A methionine on a strand of the target, an Htaa domain-containing protein from Pseudoclavibacter, offers a flexible, nonpolar side chain to an 83-residue helical minibinder. All structures and binding effects described here are computed, and none is measured.

Target sequence: MELWRGELRWPIKSSFVEYVRRSGGDVHMQGGAFVDDEEFGYPRGVADSAWLAGDAPVGSASFVGAVRLTGHGGMLDVTFRNPQLVFDGEDARLVVQGLDGAPIDFASCEIGTPLVRDDVAEWLGVRVILTPAGSQVFNGMYRPYSEMDSLNFTLALGRAQSPREERA

Starting binder: MSKKERELKKLFKEHLEEYDDEEFKKQLEELFKEFIEKEGVEALKEAIDEVADELYEEYGEPANILKGMMRRFAKKLRKKLGQ

Predicted complex (target, then binder):
């Protein structure tokens, strides 16, 4: 079974985002990223393949868009772009895109077992533990191996058909 | 804590209480340039971490965010000075 649609929902770090908003900073979403009830969302990209082997995802799931947080006249400027989950059994690595386009191994994730309903697999409460490189994305605000807000993600369990074909 | 670390702490504390970005940036640039010239950028980074971590007990999350801002500012300033 091939998984090709879905989204990633992630507050990133709620205390950090709240500080940016309360201090008069800006939170910008680009490239399809959005915010809904203080949770950022990234739609699934189309460039990679993921599937379920039993109840474990295999491969990788790329999500698209960027969330940029700025403040204090430019002294605060952090971006979380194009997150990708690279699956490894009951774990995953969360990879983000750096300013030069190079991948950054941002965090380790404990993903667990999905809830499957109506051809959608959903992982809830995925723990996100910063790597040293992830800490550097925050310019050292949070130490390596600190826990970020958990994320949720979904993958659709099927293939899209041509949009011009009718469905009964 | 060294004299320069006390000066850094005083500056950070004033910013955490008042949020005056323009005056803060002026004072920060002067202090950081002097610190880098005398002791080097790695010593400045260690001082930023130590001071911000100490201030976290009193100010919480804003001190963590200040730490990140200051580390980034120091990195950019070192690059300017190295040219």
């Amino acid at each position: 079974m091939e998984l090709w649609r879905g989204e990633l929902r992630w507050p990133i770090k709620s205390s950090f985002v709240e500080y940016v908003r309360r201090s008069g900073g800006d939170v910008h979403m680009q490239g399809g990223a959005f915010v809904d009830d203080e949770e950022f969302g990234y739609p699934r990209g189309v460039a990679d393949s993921a599937w379920l082997a039993g109840d474990a995802p295999v491969g990788s799931a790329s999500f698209v868009g960027a969330v940029r947080l700025t403040g204090h006249g430019g002294m605060l400027d952090v971006t979380f772009r194009n997150p990708q989950l690279v699956f490894d059994g009951e774990d995953a690595r969360l990879v983000v895109q750096g300013l030069d386009g190079a991948p950054i191994d941002f965090a380790s994730c404990e993903i667990g077992t999905p809830l499957v309903r109506d051809d959608v697999a959903e992982w809830l409460g995925v723990r996100v533990i910063l790597t040293p490189a992830g800490s550097q994305v925050f310019n050292g605000m949070y130490r390596p191996y600190s826990e970020m807000d958990s994320l949720n993600f979904t993958l659709a369990l099927g293939r899209a058909q041509s949009p011009r074909e009718e469905r009964a | 804590m060294s004299k320069k670390e006390r000066e850094l702490k005083k500056l950070f504390k004033e910013h955490l209480e008042e949020y005056d970005d323009e005056e803060f940036k002026k004072q920060l640039e002067e202090l950081f340039k002097e610190f880098i010239e005398k002791e080097g950028v790695e010593a400045l980074k260690e001082a930023i971490d130590e001071v911000a971590d100490e201030l976290y007990e009193e100010y919480g999350e804003p001190a963590n965010i200040l730490k990140g801002m200051m580390r980034r500012f120091a990195k950019k300033l070192r690059k300017k000075l190295g040219q």

That methionine, target Met75, initially touches binder Phe24, Lys25, Met69 and Phe73. Most of the remaining interface comes from the binder's fourth helix, where Ile65 rests against target Phe16, Tyr19, Leu76 and Met141, flanked by polar contacts from Glu61, Arg71 and Arg72. Each variant is built on, and compared with, the working design, meaning the best binder so far.

## Variant 1

The Glu5Ala variant is predicted to bind the target worse and is set aside. Neither glutamate nor alanine at this first-helix position makes a lasting target contact, so the interface does not explain the loss.

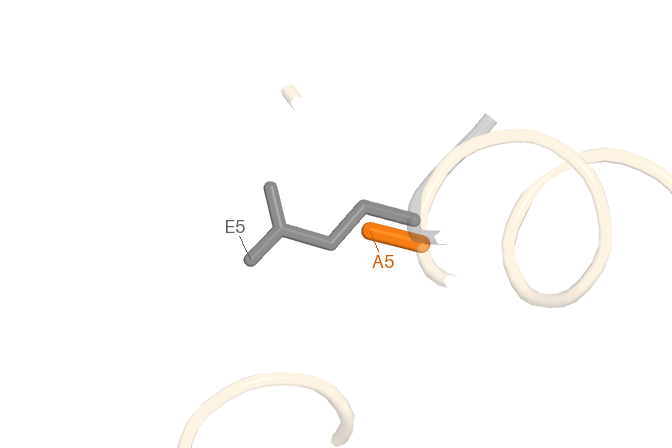
Glu5Ala, with the old binder overlaid on the new pose, the old side chain gray and the new orange; target residues, blue elsewhere, are too distant to draw. Here and below, any dashes link polar atoms that lie close in one sampled model; the text follows the consensus of the predictions, so the two can differ.

## Variant 2

With Arg72Leu in place, predicted binding is far weaker. On the fourth helix, arginine hydrogen-bonds to the backbone of target Gly74, forms a salt bridge with Asp77 and leans on Asn139. Leucine retains only the Asn139 contact. The binder shifts, gaining contacts with target Tyr19, Arg22 and Ser23 but losing others, including the salt bridge from binder Asp53 to target Arg143. Losing a polar anchor probably lets it slide, and Arg72 stays.

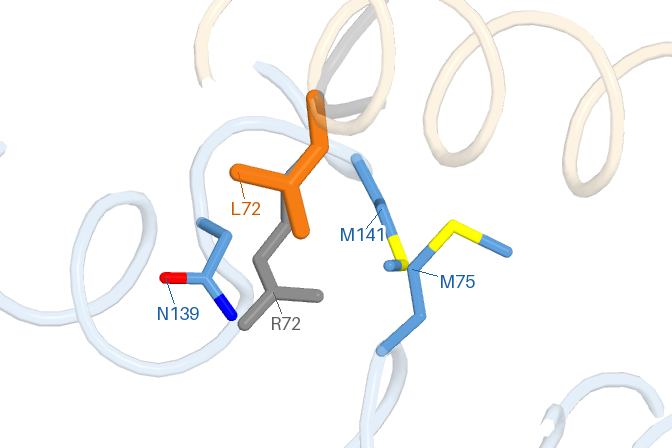
Arg72Leu beside target Met75, Asn139 and Met141, with the old binder overlaid on the new pose.

## Variant 3

Arg71Lys weakens modelled binding and is dropped. Arginine hydrogen-bonds to the backbone of target Asn139, whereas lysine only grazes that residue, and neighbouring binder Arg72 loses its salt bridge to target Asp77. Since the charge is preserved, arginine's reach and bonding geometry seem to matter here.

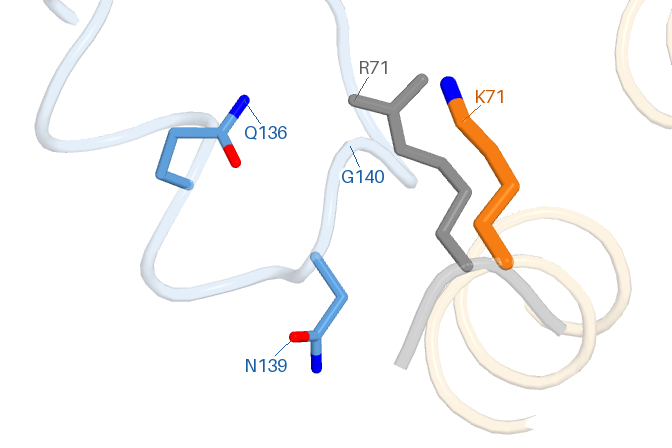
Arg71Lys with target Gln136, Asn139 and Gly140.

## Variant 4

For Glu61Gln, the model gives greatly impaired binding. Glutamate on the fourth helix lies against target Ser15 and Tyr142 and hydrogen-bonds to both. With glutamine, the binder cannot be placed reliably. A charged carboxylate may suit these hydroxyl-bearing residues better than a neutral amide of similar size. Glu61 is retained.

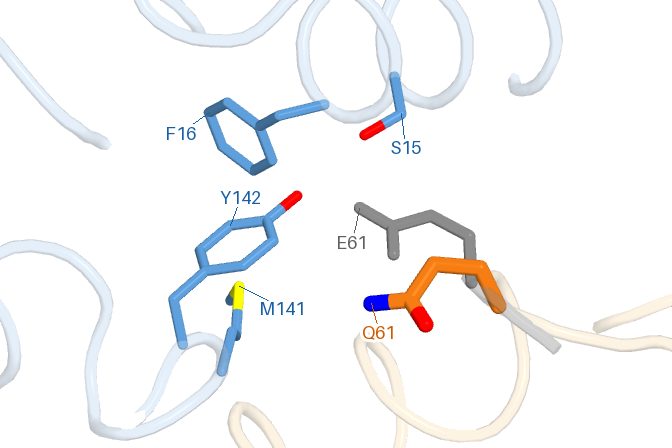
Glu61Gln with target Ser15, Phe16, Met141 and Tyr142.

## Variant 5

Between the working design and the His15Phe variant, the better predicted binder is the variant. Histidine on the first helix only brushes target His72, while phenylalanine settles against it. The larger, less polar ring plausibly covers this loop residue more fully. His15Phe is carried forward.

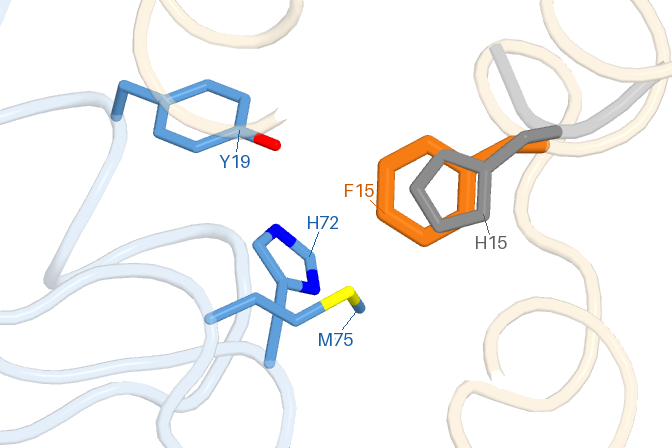
His15Phe with target Tyr19, His72 and Met75.

## Variant 6

According to the structural model, Asn64Ser increases binding. Asparagine on the fourth helix hardly meets target Met141, but serine hydrogen-bonds to its backbone. The short side chain may position its hydroxyl well enough to outweigh the lost contact between binder Ile65 and target Leu76. Ser64 joins the working design.

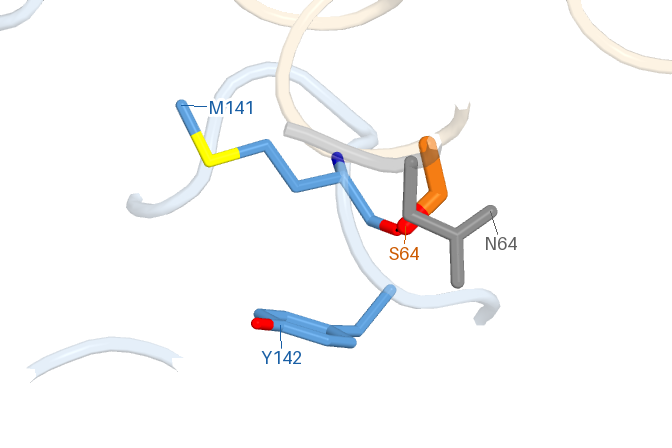
Asn64Ser with target Met141 and Tyr142.

## Variant 7

The Ser64Val variant is expected to bind worse. Valine trades the backbone hydrogen bond for packing against target Met141 and Tyr142, while binder Ile65 and Lys67 gain contacts with target Leu76 and Met141, respectively. Extra packing apparently cannot replace a bond that neither valine nor asparagine makes here. Ser64 stays.

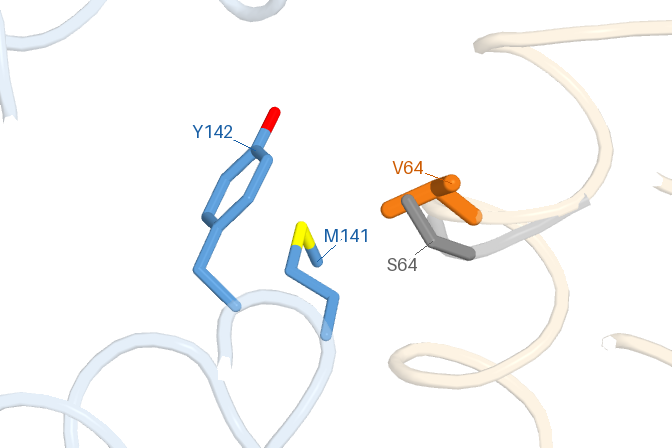
Ser64Val with target Met141 and Tyr142.

## Variant 8

With Arg72Lys in place, predicted binding is about the same. In the current working design, arginine hydrogen-bonds to the backbone of target Gly74; lysine bonds to that of Asp77 instead. Both touch target Asn139, though binder Phe73 loses its contact with target Met75. Unlike leucine, lysine offers a positive hydrogen-bond donor, which may be sufficient. The working design keeps arginine.

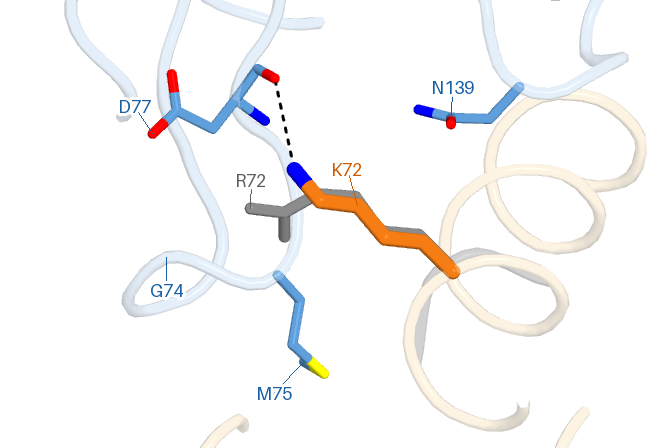
Arg72Lys with target Gly74, Met75, Asp77 and Asn139.

## Variant 9

Phe73Asp leaves computed binding essentially unchanged and is not adopted. The fourth-helix ring rests on target Met75, which aspartate scarcely reaches. This contact appears dispensable, perhaps because other binder side chains also cover the methionine.

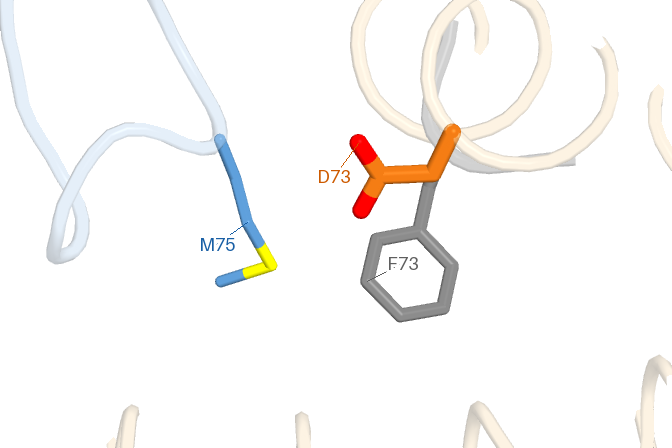
Phe73Asp with target Met75.

## Variant 10

For Asp20Tyr+Lys25His+Ile65Phe, the model gives severely impaired binding. Beforehand, binder loop residue Asp20 touches target His72, and second-helix Lys25 bonds to the target Gly73 backbone while lying along Met75. Binder Ile65 nestles among target Phe16, Tyr19 and Met141. Afterwards, no dependable binding arrangement emerges. A ring at position 65 could crowd that patch, but no single mutation can be blamed, and all are discarded.

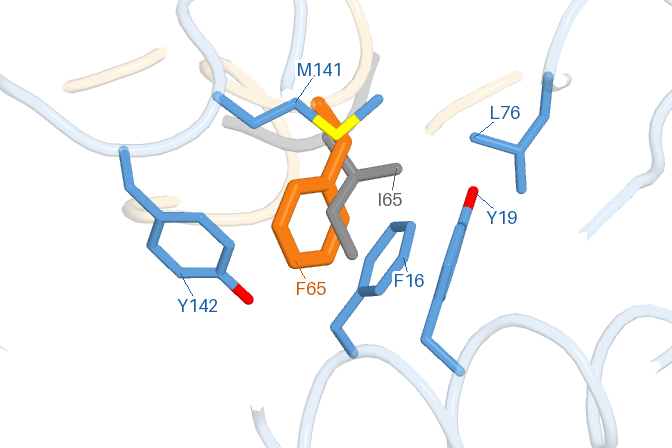
Ile65Phe with target Phe16, Tyr19, Leu76, Met141 and Tyr142.

## Variant 11

Between the working design and the Pro62Tyr variant, the better predicted binder is the working design. Either residue on the fourth helix contacts target Tyr19. With tyrosine, however, binder Ser64 loses its hydrogen bond to target Met141, and binder Met70 gains contact with target Met75 as Phe24 loses it. The bulky ring may disturb how the helix sits, and Pro62 remains.

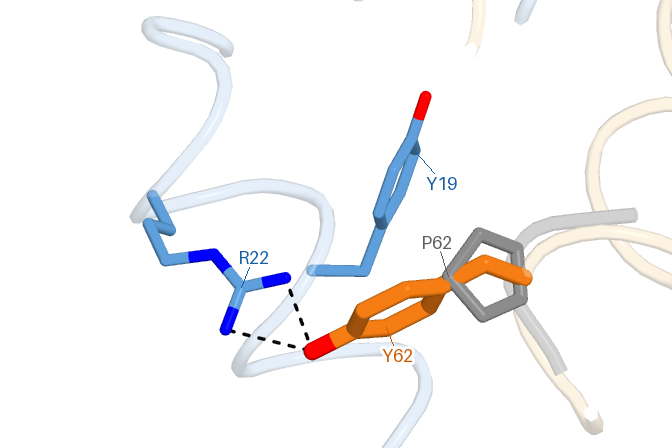
Pro62Tyr with target Tyr19 and Arg22.

## Variant 12

According to the structural model, the binder mutation Tyr19Phe sharply decreases binding. This loop tyrosine only skims target His72; phenylalanine has no persistent target contact, and the binder changes position. The missing hydroxyl suggests that polarity matters here, although so faint a contact does not explain so large a loss. The mutation is dropped.

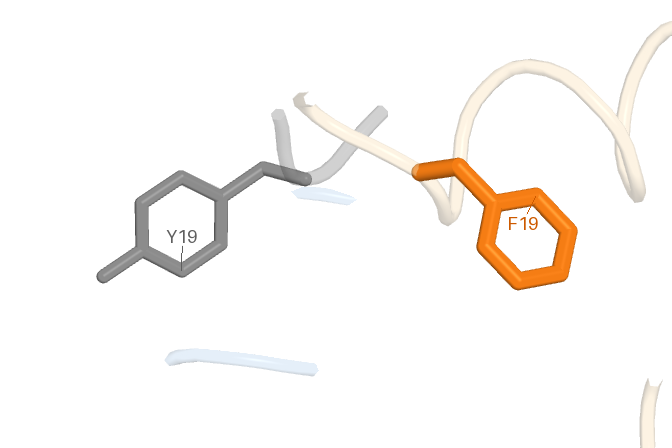
Binder Tyr19Phe, with the old binder overlaid on the new pose and no target residue near enough to draw.

## Variant 13

The Glu5Ala+Tyr19Gln+Val51Ile variant is predicted to bind better and becomes the working design. Binder Gln19 lightly touches target Tyr19 and Ser23, as well as the His72 that tyrosine grazed. Position 5 and third-helix position 51 have no lasting target contact before or after. Glutamine fits the idea of a polar preference in the loop, but its contribution is not isolated. Glu5Ala, unfavorable alone earlier, may simply be riding along.

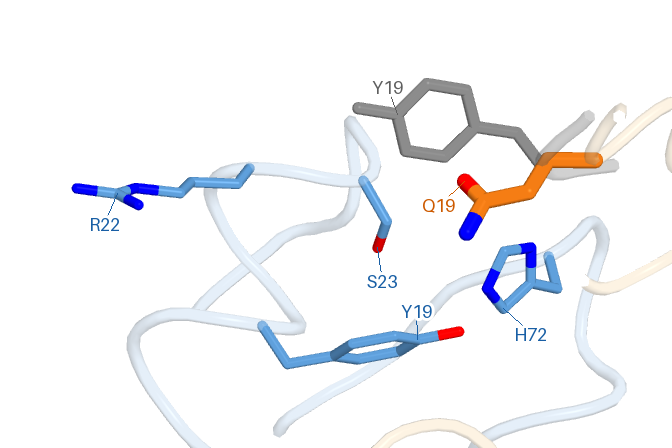
Binder Tyr19Gln with target Tyr19, Arg22, Ser23 and His72.

## Variant 14

With Ile36Leu+Glu37Lys+Gln83Leu in place, expected binding is much the same. Positions 36 and 37 lie on the second helix and position 83 ends the binder. None engages the target steadily in either form, and the mutations are not kept.

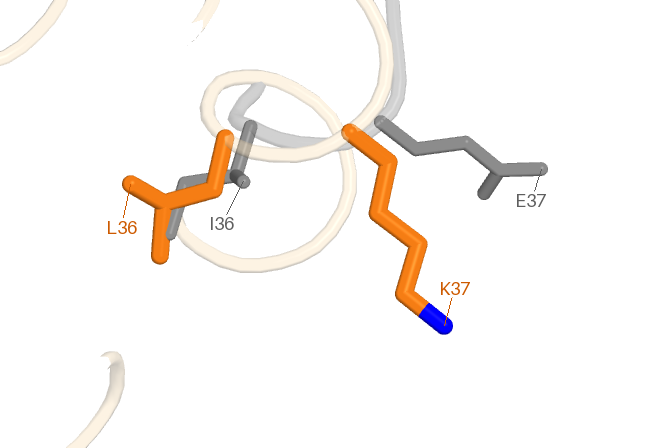
Ile36Leu+Glu37Lys, with no target residue near enough to draw.

## Variant 15

Lys38Glu leaves predicted binding about where it was. Neither side chain at this second-helix position holds a target contact, which probably explains why reversing the charge matters so little. Lys38 stays.

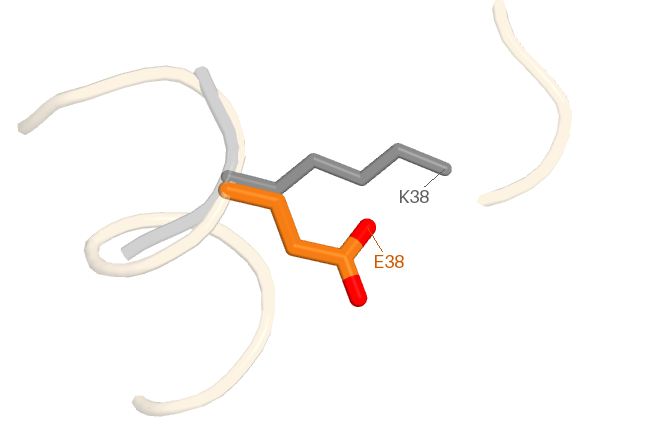
Lys38Glu, with no target residue within drawing range.

## Variant 16

For Ile36Leu alone, the model gives essentially unaltered binding. This exchange of similar nonpolar side chains on the second helix neither makes nor removes a stable target contact. The working design keeps isoleucine.

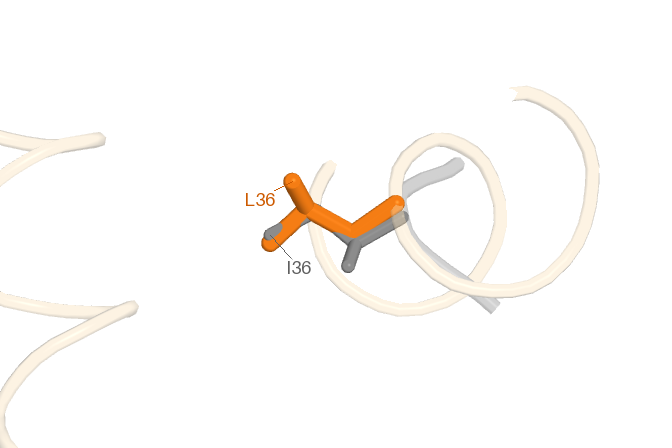
Ile36Leu, with the target too distant to draw.

## Variant 17

According to the structural model, Glu7Lys leaves binding largely unaffected. This first-helix position has no sustained contact with the target under either charge, and the mutation is not carried forward.

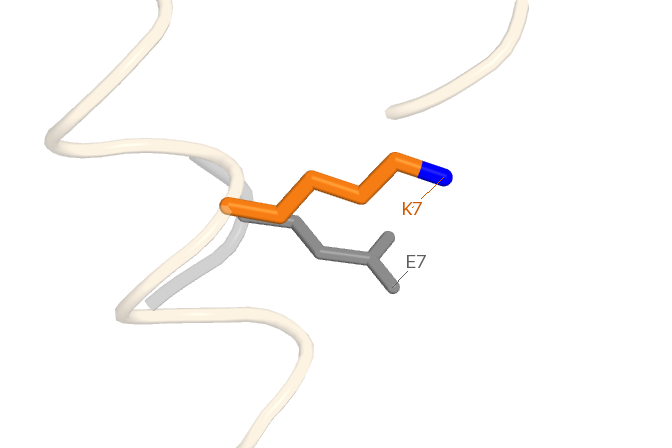
Glu7Lys, with no target residue close enough to show.

## What the target favors

The best design overall is variant 13, which carries Glu5Ala+His15Phe+Tyr19Gln+Val51Ile+Asn64Ser. It is predicted to bind far better than the starting binder, with a confidently modelled interface.

Final binder: MSKKARELKKLFKEFLEEQDDEEFKKQLEELFKEFIEKEGVEALKEAIDEIADELYEEYGEPASILKGMMRRFAKKLRKKLGQ

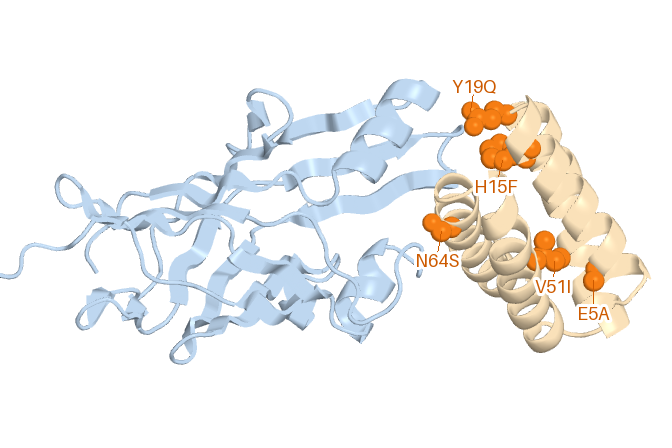
The final complex, with the target pale blue, the binder pale orange and side chains that differ from the start as orange spheres.

The predictions favor a fourth helix that combines nonpolar packing with well-placed polar groups. Binder Ile65 meets target Phe16, Tyr19 and Met141, while binder Met69 meets target His72, Met75 and Leu76, though neither position is tested alone. Around them, the preferred residues are glutamate at 61 for target Ser15 and Tyr142, compact proline at 62 against target Tyr19, and serine at 64 for the target Met141 backbone. Position 72 takes arginine or lysine to reach the target backbone around Gly74 to Asp77. Arginine is preferred over lysine at 71, although its hydrogen bond is absent from the final interface.

Beyond that helix, the predictions favor phenylalanine at binder position 15 against target His72 and, more tentatively, a polar group at binder position 19. Binder Asp21 hydrogen-bonds to target His72, and binder Phe24 and Lys25 cover target Met75, where the Phe73 ring appears optional.

The changes to avoid, by these predictions, are neutralizing Glu61, putting a purely nonpolar side chain at binder position 19, 64 or 72, adding a bulky ring at 62, and introducing rings at 20, 25 and 65 together. The mutations tried at positions 7, 36, 37, 38 and 83 make little difference to computed binding.